# Fitting a minibinder to the flavoprotein MioC

The binder covers a patch of MioC, an FMN-binding protein from Paraglaciecola sp., formed by a helix near the start of the chain, adjoining loops and the first turn of a later helix. This surface mixes acidic side chains, hydrophobic ones and exposed backbone.

Target sequence: MAKFEIVVGSVLGATEYVADAVQEVLTENQHTSTIHLTPKLSELDENATWIICSSTHGAGDLPENIEPFSKELLAKQFLNTNFIVIGLGDSSYDTFCYGANKLEMLMTNTGAKQLIPAMHIDVLNHPVPENIAVEYLETYLKNSNLG

Starting binder, 77 residues: NEKEEEIKEETEKFLEFIEELFEVLFELILELKEMIESGEASEEKINKIISRILFAIFQIFNAIEKYLDFMEEMRKQ

The two are predicted to dock like this:
């Protein structure tokens, strides 16, 4: 039984469906989690595993709801924090998953440990992106003895 | 020829993708209908599924646009 913090950067709510599906998988595997739609660093447990789910806004920018969180990460250290990144993007743009990639870089710069390679979900090829996120997380949980 | 095979393959992929998106869209619409008929769903929950429906419609539009761009490129060859 482990604790997770699900951090959401979303433009239109599709990423919220991914976050809901992720939380459901965690609950089914006897874990606890909190979904943060207006993430504030002070509200996250530094000793938990953070699952960062983000889409990309505009020409490669972070969604507005997560931009303050990204600024809080600057010059911070989280040496006991583990994280996973799930990105949603549209492969017809040069900026495919740039929002998730920026968050991945920011988390890495804090000294946090990335547990597995980031997942980049192309919504042009996956009508139900939340199913892709579920498969990814279930594989992680099984391989880590958490599922 | 290879051009005709490429067009056929891309058209089949496009049609399969569109068919799956319409299935997703219809399931979302049915879920929304049940939420409204139950009278028990919150405004927040209803707005969330409407946003997901709009996203599915956006995916359909983008797929069509990508397919039309592909066909235009094939015509120029």

Every structure and binding outcome here is computed, and none is measured.

The binder's first helix lies along the target loop from Leu124 to Pro127, while its second reaches from target Leu12, Tyr17 and Asp20 across to Val123 and Glu130. Each variant is compared with the parent sequence, the best design up to that point. Substitutions are always in the binder.

## The Pro127 loop and the target's first helix

Q: Binder Glu20 rests against target Pro127. Can you tell whether E20R improves or worsens predicted binding?

A: Neither; it looks neutral, and the parent stays. Arg20 keeps the proline contact, and binder Lys66 gains a hydrogen bond to target Ser92. Charge seems to matter little at position 20.

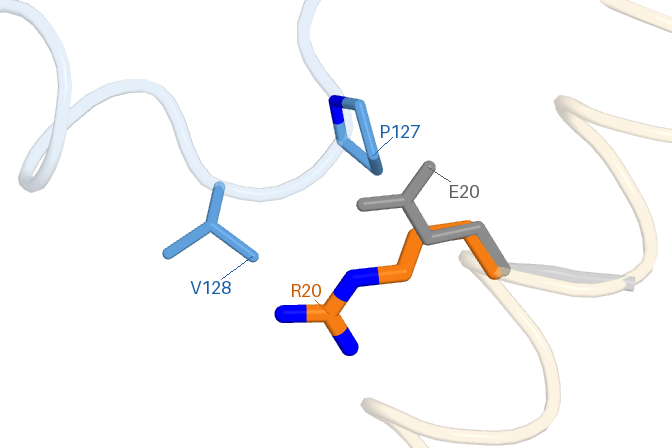
E20R beside target Pro127 and Val128, with the old side chain gray, the new one orange and target residues blue. Here and below, any dashes link polar atoms that lie close in one sampled model; a bond that most other predictions lack is treated as absent in the text.

Q: Binder Lys48 lies against target Glu16 and Tyr17 and forms a salt bridge with Asp20. Does K48G weaken or strengthen the modelled association?

A: It weakens it and is dropped. The binder can no longer be placed with confidence. Glycine offers neither packing nor a positive charge for this acidic patch, which probably explains the loss.

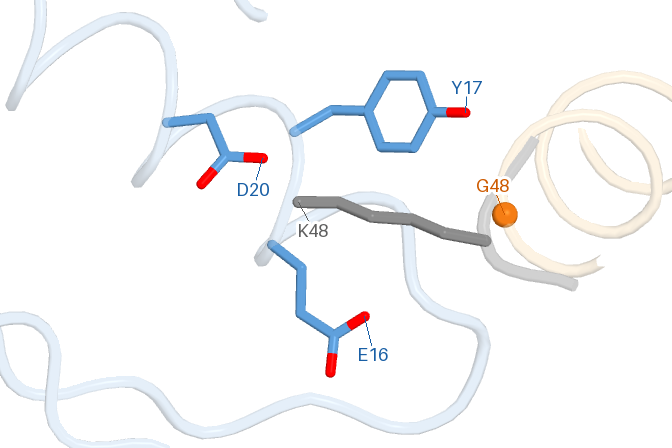
K48G with target Glu16, Tyr17 and Asp20.

Q: Binder Ser51 packs against target Leu12. Following S51G, how does the binder compare with the parent sequence?

A: It is predicted to bind better, and S51G is kept. Gly51 only grazes Leu12, while binder Gln59 gains a hydrogen bond to the backbone of target His126. Removing the side chain may let the helix settle closer.

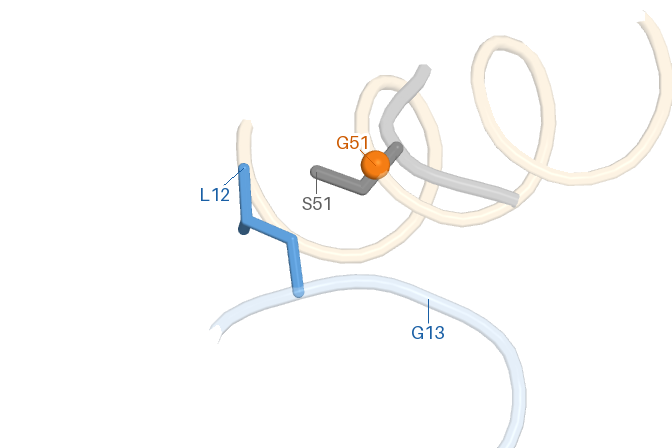
S51G with target Leu12 and Gly13.

## Along the binder's second helix

Q: Binder Asn62 touches target Leu124. What change in predicted affinity results from N62K?

A: It rises sharply, and N62K joins the parent. Lys62 retains Leu124 and adds a salt bridge to target Asp90 and a hydrogen bond to Ser92. Binder Phe55 now meets target Leu12, and Gln59 bonds to the backbone of target Pro127. Lysine's length and charge plausibly bring the acidic loop within reach.

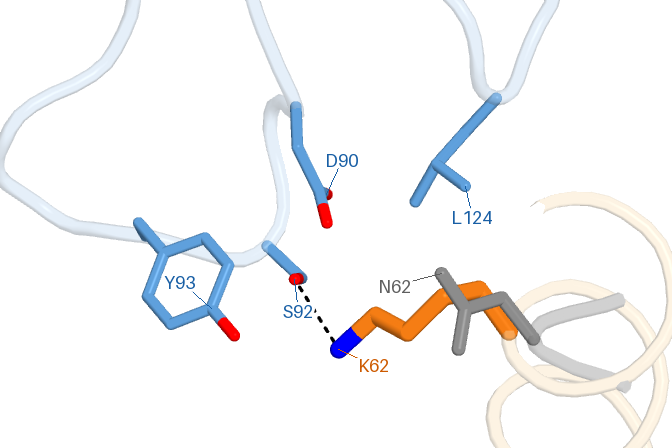
N62K with target Asp90, Ser92, Tyr93 and Leu124.

Q: Binder Ile49 brushes target Tyr17, and Gly51 brushes Leu12. Binder Arg52 packs against target Ala14 and Tyr17 and pairs with Glu130. Could I49M+G51D+R52Y weaken the interaction?

A: Yes, it is predicted to weaken it greatly, and the variant is discarded. No reliable pose emerges. Crowding at 51 and the loss of arginine's charge are both plausible causes, but they cannot be separated here.

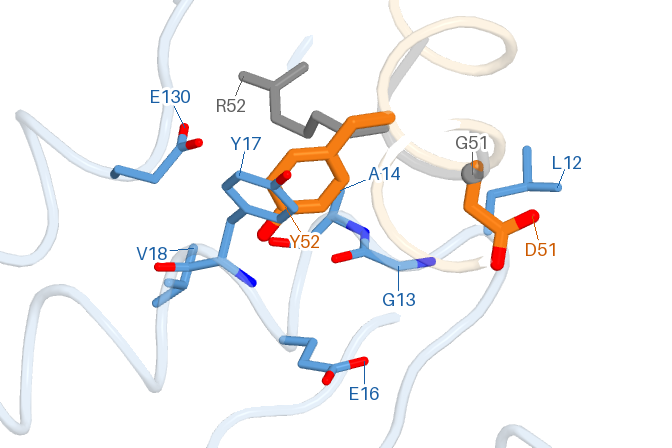
R52Y and G51D, laid onto the parent's pose, near target Leu12, Ala14, Tyr17 and Glu130.

Q: Binder Glu44 has no lasting contact with the target. Would the E44R variant bind less well than the parent?

A: No, it is expected to bind better, and it becomes the parent. Arg44 forms a salt bridge with target Glu16, and binder Leu28 now packs against target Tyr17. Reversing the charge likely turns an acid near an acidic surface into a partner for it.

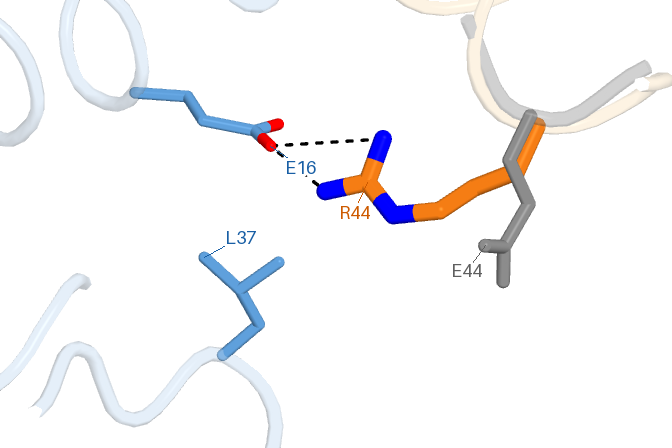
E44R with target Glu16 and Leu37.

## The binder's first helix and the middle of the interface

Q: Binder Glu31 makes no steady contact with the target. Is E31D predicted to improve or worsen binding?

A: Neither, so Glu31 stays. Asp31 does not engage the target either, and shortening a side chain outside the interface would be expected to matter little.

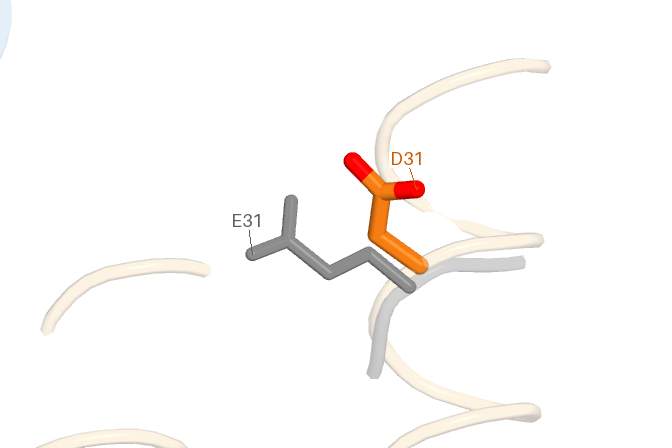
E31D, with no target residue close enough to be drawn.

Q: Binder Phe17 lies along target Leu124 through Pro127. Binder Val24 just reaches target Val128, and Ile49 just reaches target Tyr17. Does F17Y+V24L+I49V weaken or strengthen the association?

A: It does neither in the prediction, and the parent stands. The new tyrosine touches target Val123 and hydrogen-bonds to its backbone, while Leu24 and Val49 remain marginal. Binder Gln59 loses its bond to target His126, so gains and losses may cancel.

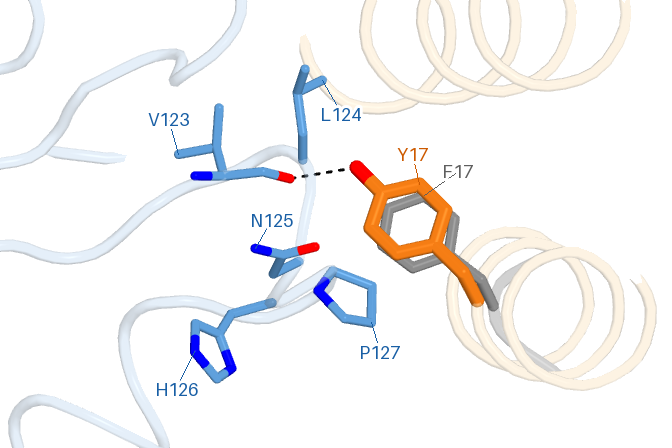
F17Y with the target stretch from Val123 to Pro127.

Q: Binder Arg52 pairs with target Glu130, Phe55 covers target Leu12, Ala14 and Val123, and Lys62 engages target Asp90, Ser92 and Leu124. Following R52H+F55L+K62P, how does the binder compare with the parent?

A: It is predicted to bind far worse and is set aside. Its position on the target becomes uncertain. The variant gives up charges and an aromatic ring and puts proline in a helix, any of which could be responsible.

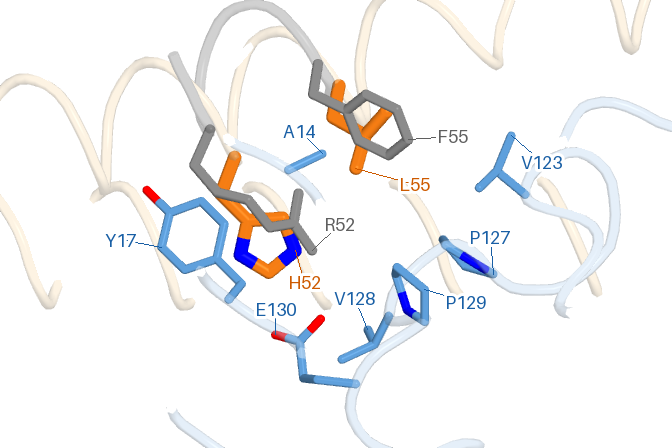
R52H and F55L near target Ala14, Tyr17, Val123 and Glu130.

Q: Binder Phe17 lines the target's Pro127 loop, Ile49 skims target Tyr17, and Ile60 has no steady contact. How does predicted affinity respond to F17Y+I49V+I60M?

A: It rises, and all three substitutions are carried forward. Binder Tyr17 again bonds to the backbone of target Val123, Val49 stays marginal, and Met60 has no lasting contact. This time Gln59 keeps its bond to target His126. The earlier, neutral variant also had F17Y+I49V, so including I60M or omitting V24L appears to make the difference, though neither position's own contacts show why.

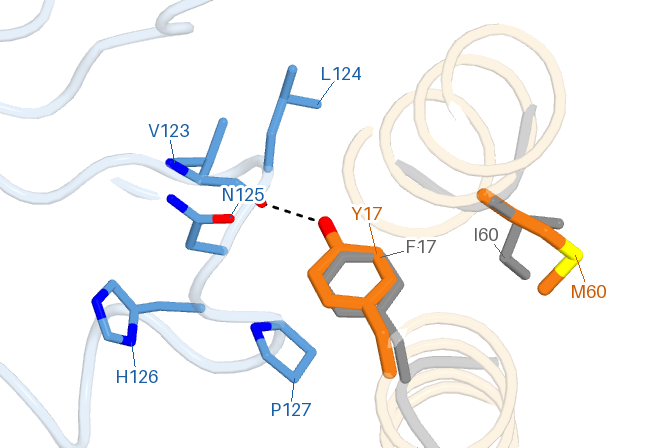
F17Y and I60M with target Val123 through Pro127.

Q: Binder Glu20 touches target Pro127 and Val128. Binder Lys48 packs against target Glu16 and Tyr17 and pairs with Asp20, and Gly51 skims target Leu12 and Gly13. Could E20A+K48Y+G51N weaken the interaction?

A: Yes, the predicted loss is large, and the parent is retained. Tyr48 keeps the packing but offers Asp20 only a hydrogen bond. Ala20 touches just Pro127, Asn51 grazes Leu12, and binder Gln59 loses target His126. Lost charge at 48 and added bulk at 51 are likely contributors, though neither is isolated.

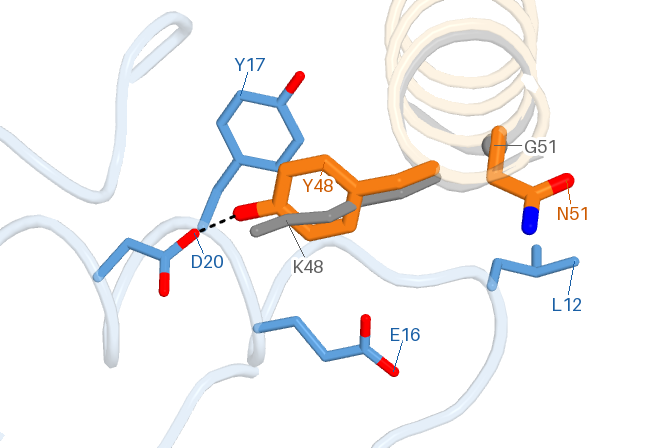
K48Y and G51N with target Leu12, Glu16, Tyr17 and Asp20.

Q: Binder Glu20 contacts target Pro127 and Val128, while Ile29 and Ala63 have no steady contacts. Would E20V+I29F+A63K bind less well than the parent?

A: No, it is modelled as binding better and becomes the parent. Lys63 hydrogen-bonds to the backbone of target Leu124, Val20 rests on Pro127, and Phe29 does not engage the target. Meanwhile binder Lys62 loses its Asp90 salt bridge and its packing on Leu124, and Gln59 loses target His126, so these contacts seem dispensable here. The new backbone bond may help, but no single substitution can be credited.

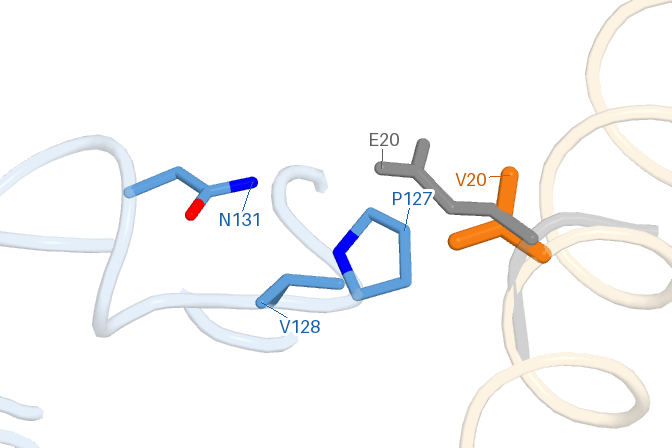
E20V with target Pro127, Val128 and Asn131.

## Around target Tyr17, Pro127 and Glu130

Q: Binder Leu28 packs against target Tyr17. Can you tell whether L28F improves or worsens predicted binding?

A: It looks neutral, and Leu28 remains. Phe28 touches the same tyrosine, which suggests that either hydrophobic side chain is adequate.

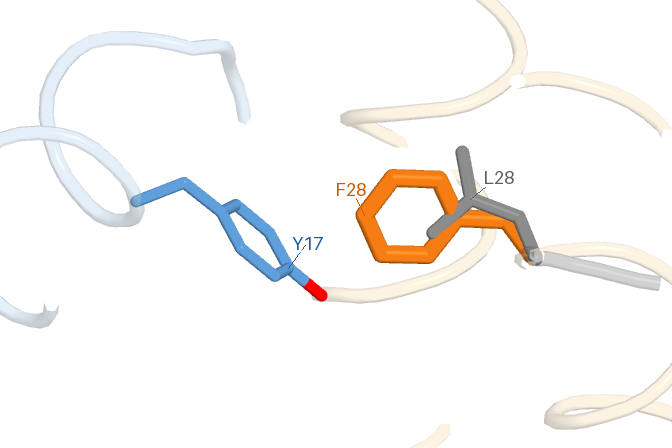
L28F with target Tyr17.

Q: Binder Arg52 pairs with target Glu130, Phe55 packs against target Ala14 and Val123, and Lys62 now only skims the Asp90 loop and Leu124. Does R52L+F55T+K62R weaken or strengthen the modelled association?

A: It weakens it severely and is not kept. The prediction finds no dependable pose. K62R preserves charge, so the lost salt bridge at 52 and lost ring at 55 are the likelier causes.

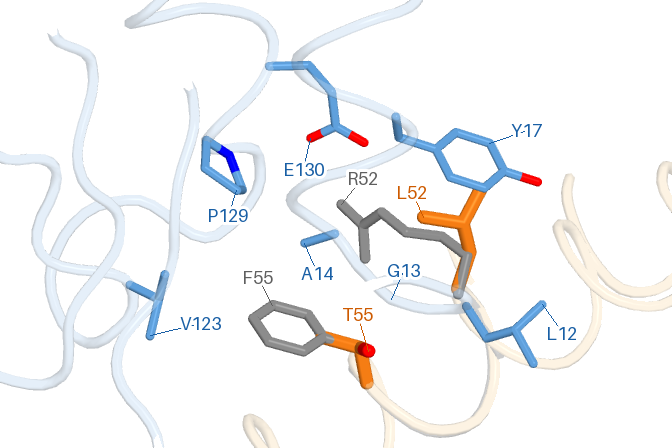
R52L and F55T, laid onto the parent's pose, near target Ala14, Tyr17, Val123 and Glu130.

Q: Binder Tyr17 bonds to the backbone of target Val123, Val20 touches target Pro127, and Arg52 pairs with target Glu130. Following Y17F+V20E+R52Y, how does the binder compare with the parent?

A: Its predicted binding is far worse, so the parent holds. Tyr52 still packs against target Ala14 and Tyr17 but gives Glu130 a hydrogen bond in place of the salt bridge. Phe17 cannot bond to Val123, Glu20 keeps Pro127, and binder Gln59 loses its bond to that proline's backbone. The missing charge at 52 is a suspect, though it is not tested alone here.

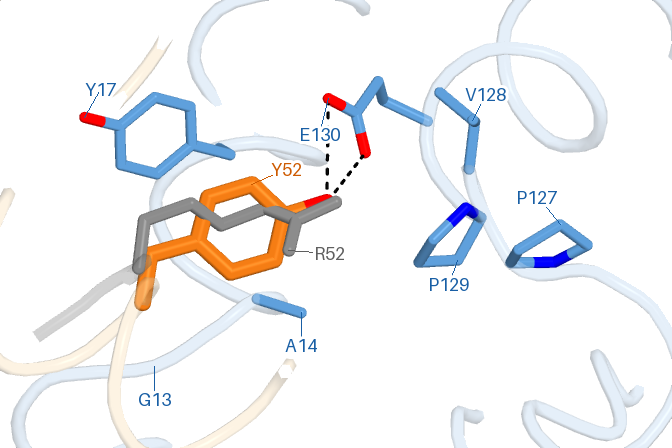
R52Y with target Ala14, Tyr17, Pro127 and Glu130.

Q: Binder Lys48 packs against target Glu16 and Tyr17 and now forms salt bridges with Glu16 and Asp20. What happens to predicted affinity with K48N?

A: It falls, and Lys48 stays. Asn48 keeps the packing and hydrogen-bonds to target Asp20 and the backbone of target Tyr17. Binder Arg44 picks up Asp20, and binder Glu31 and Arg52 gain hydrogen bonds. These apparently cannot replace a positive charge between the acids, consistent with the glycine and tyrosine variants.

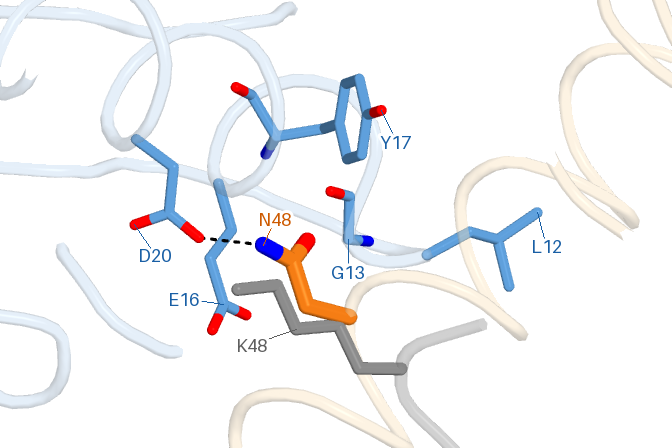
K48N with target Glu16, Tyr17 and Asp20.

Q: Binder Val20 rests on target Pro127. Could V20E weaken the interaction?

A: Unlikely; predicted binding stays similar, and Val20 is retained. Glu20 touches Pro127 and Val128. This suggests that E20V contributed little to the earlier gain, and that V20E was not the main problem in Y17F+V20E+R52Y.

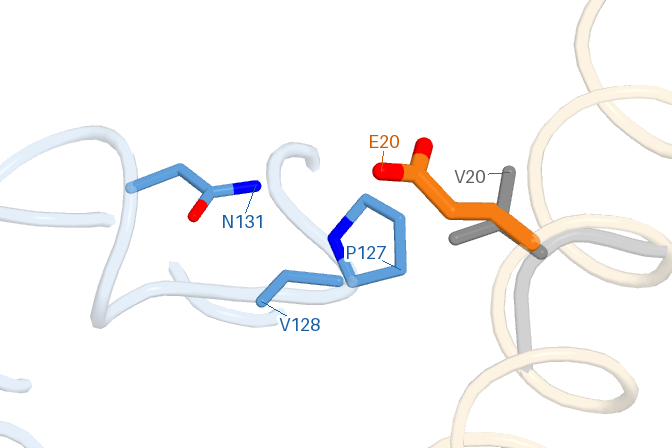
V20E with target Pro127, Val128 and Asn131.

Q: Binder Arg52 lies against target Ala14 and Tyr17 and forms a salt bridge with Glu130. Would the R52M variant bind less well than the parent?

A: Yes, it is predicted to bind much less well and is dropped. Met52 preserves the packing but cannot pair with Glu130. Binder Gln59 loses its bonds to the backbone of target Val123 and Pro127, and new packing by Gln59 and Lys62 does not compensate. Arginine's charged tip appears to be what counts.

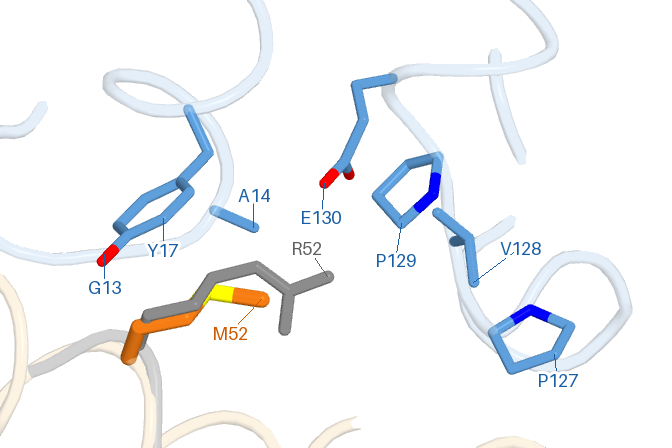
R52M with target Ala14, Tyr17, Pro127 and Glu130.

Q: Starting again from binder Arg52, with its contacts to target Ala14, Tyr17 and Glu130, does R52H improve or worsen predicted binding?

A: It worsens it greatly, and Arg52 stays. His52 touches only target Tyr17, which binder Leu28 no longer packs against, although Lys62 regains target Leu124. Histidine is shorter and mostly uncharged, so it probably cannot serve Glu130.

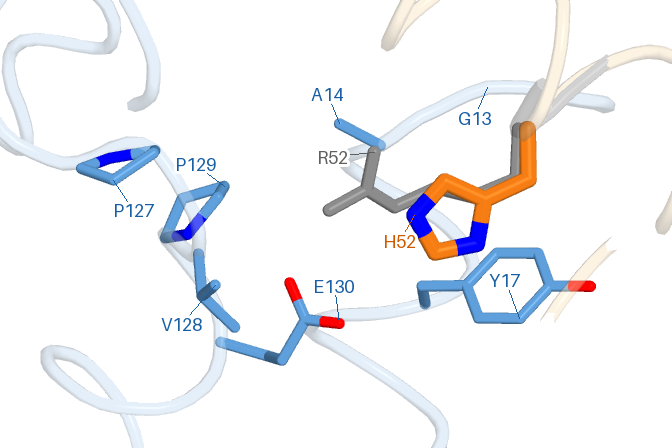
R52H with target Ala14, Tyr17, Pro127 and Glu130.

## What the MioC surface favors

The best design overall carries F17Y+E20V+I29F+E44R+I49V+S51G+I60M+N62K+A63K. It is predicted to bind far better than the starting binder, with a confidently modelled interface.

Final sequence: NEKEEEIKEETEKFLEYIEVLFEVLFELFLELKEMIESGEASERKINKVIGRILFAIFQMFKKIEKYLDFMEEMRKQ

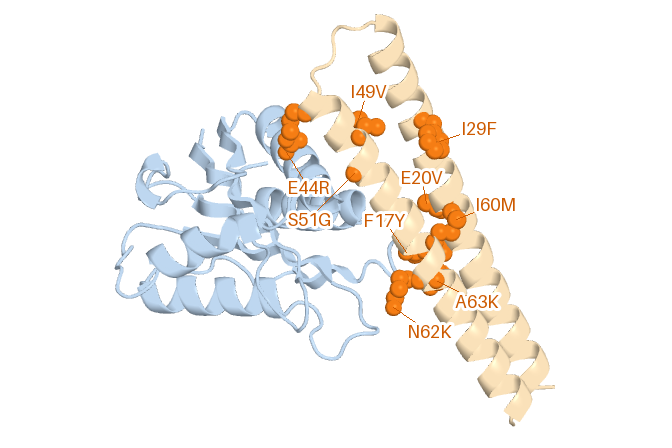
The whole final complex, with the target pale blue, the binder pale orange and side chains that differ from the start as orange spheres.

The predictions favor long, positive binder side chains facing the target's acids: Arg52 for Glu130 above all, Lys48 for Glu16 and Asp20, and Arg44 for Glu16. Lysine at 62 gives a large predicted gain, although its salt bridge to target Asp90 does not persist.

They also favor glycine at 51, beside target Leu12. Binder Phe55 covers target Ala14 and Val123, while binder Tyr17, Gln59 and Lys63 hydrogen-bond to the backbone of the loop from Val123 to Pro127, although none of these residues is tested alone. Binder Leu21 rests on target Pro127. Position 20 tolerates acidic, basic or hydrophobic residues, and 28 accepts leucine or phenylalanine.

The predictions argue most clearly against neutral replacements at 52 or 48, even ones that preserve packing or add hydrogen bonds. On weaker evidence from combined substitutions, they also discourage larger residues at 51, smaller ones at 55 and proline at 62.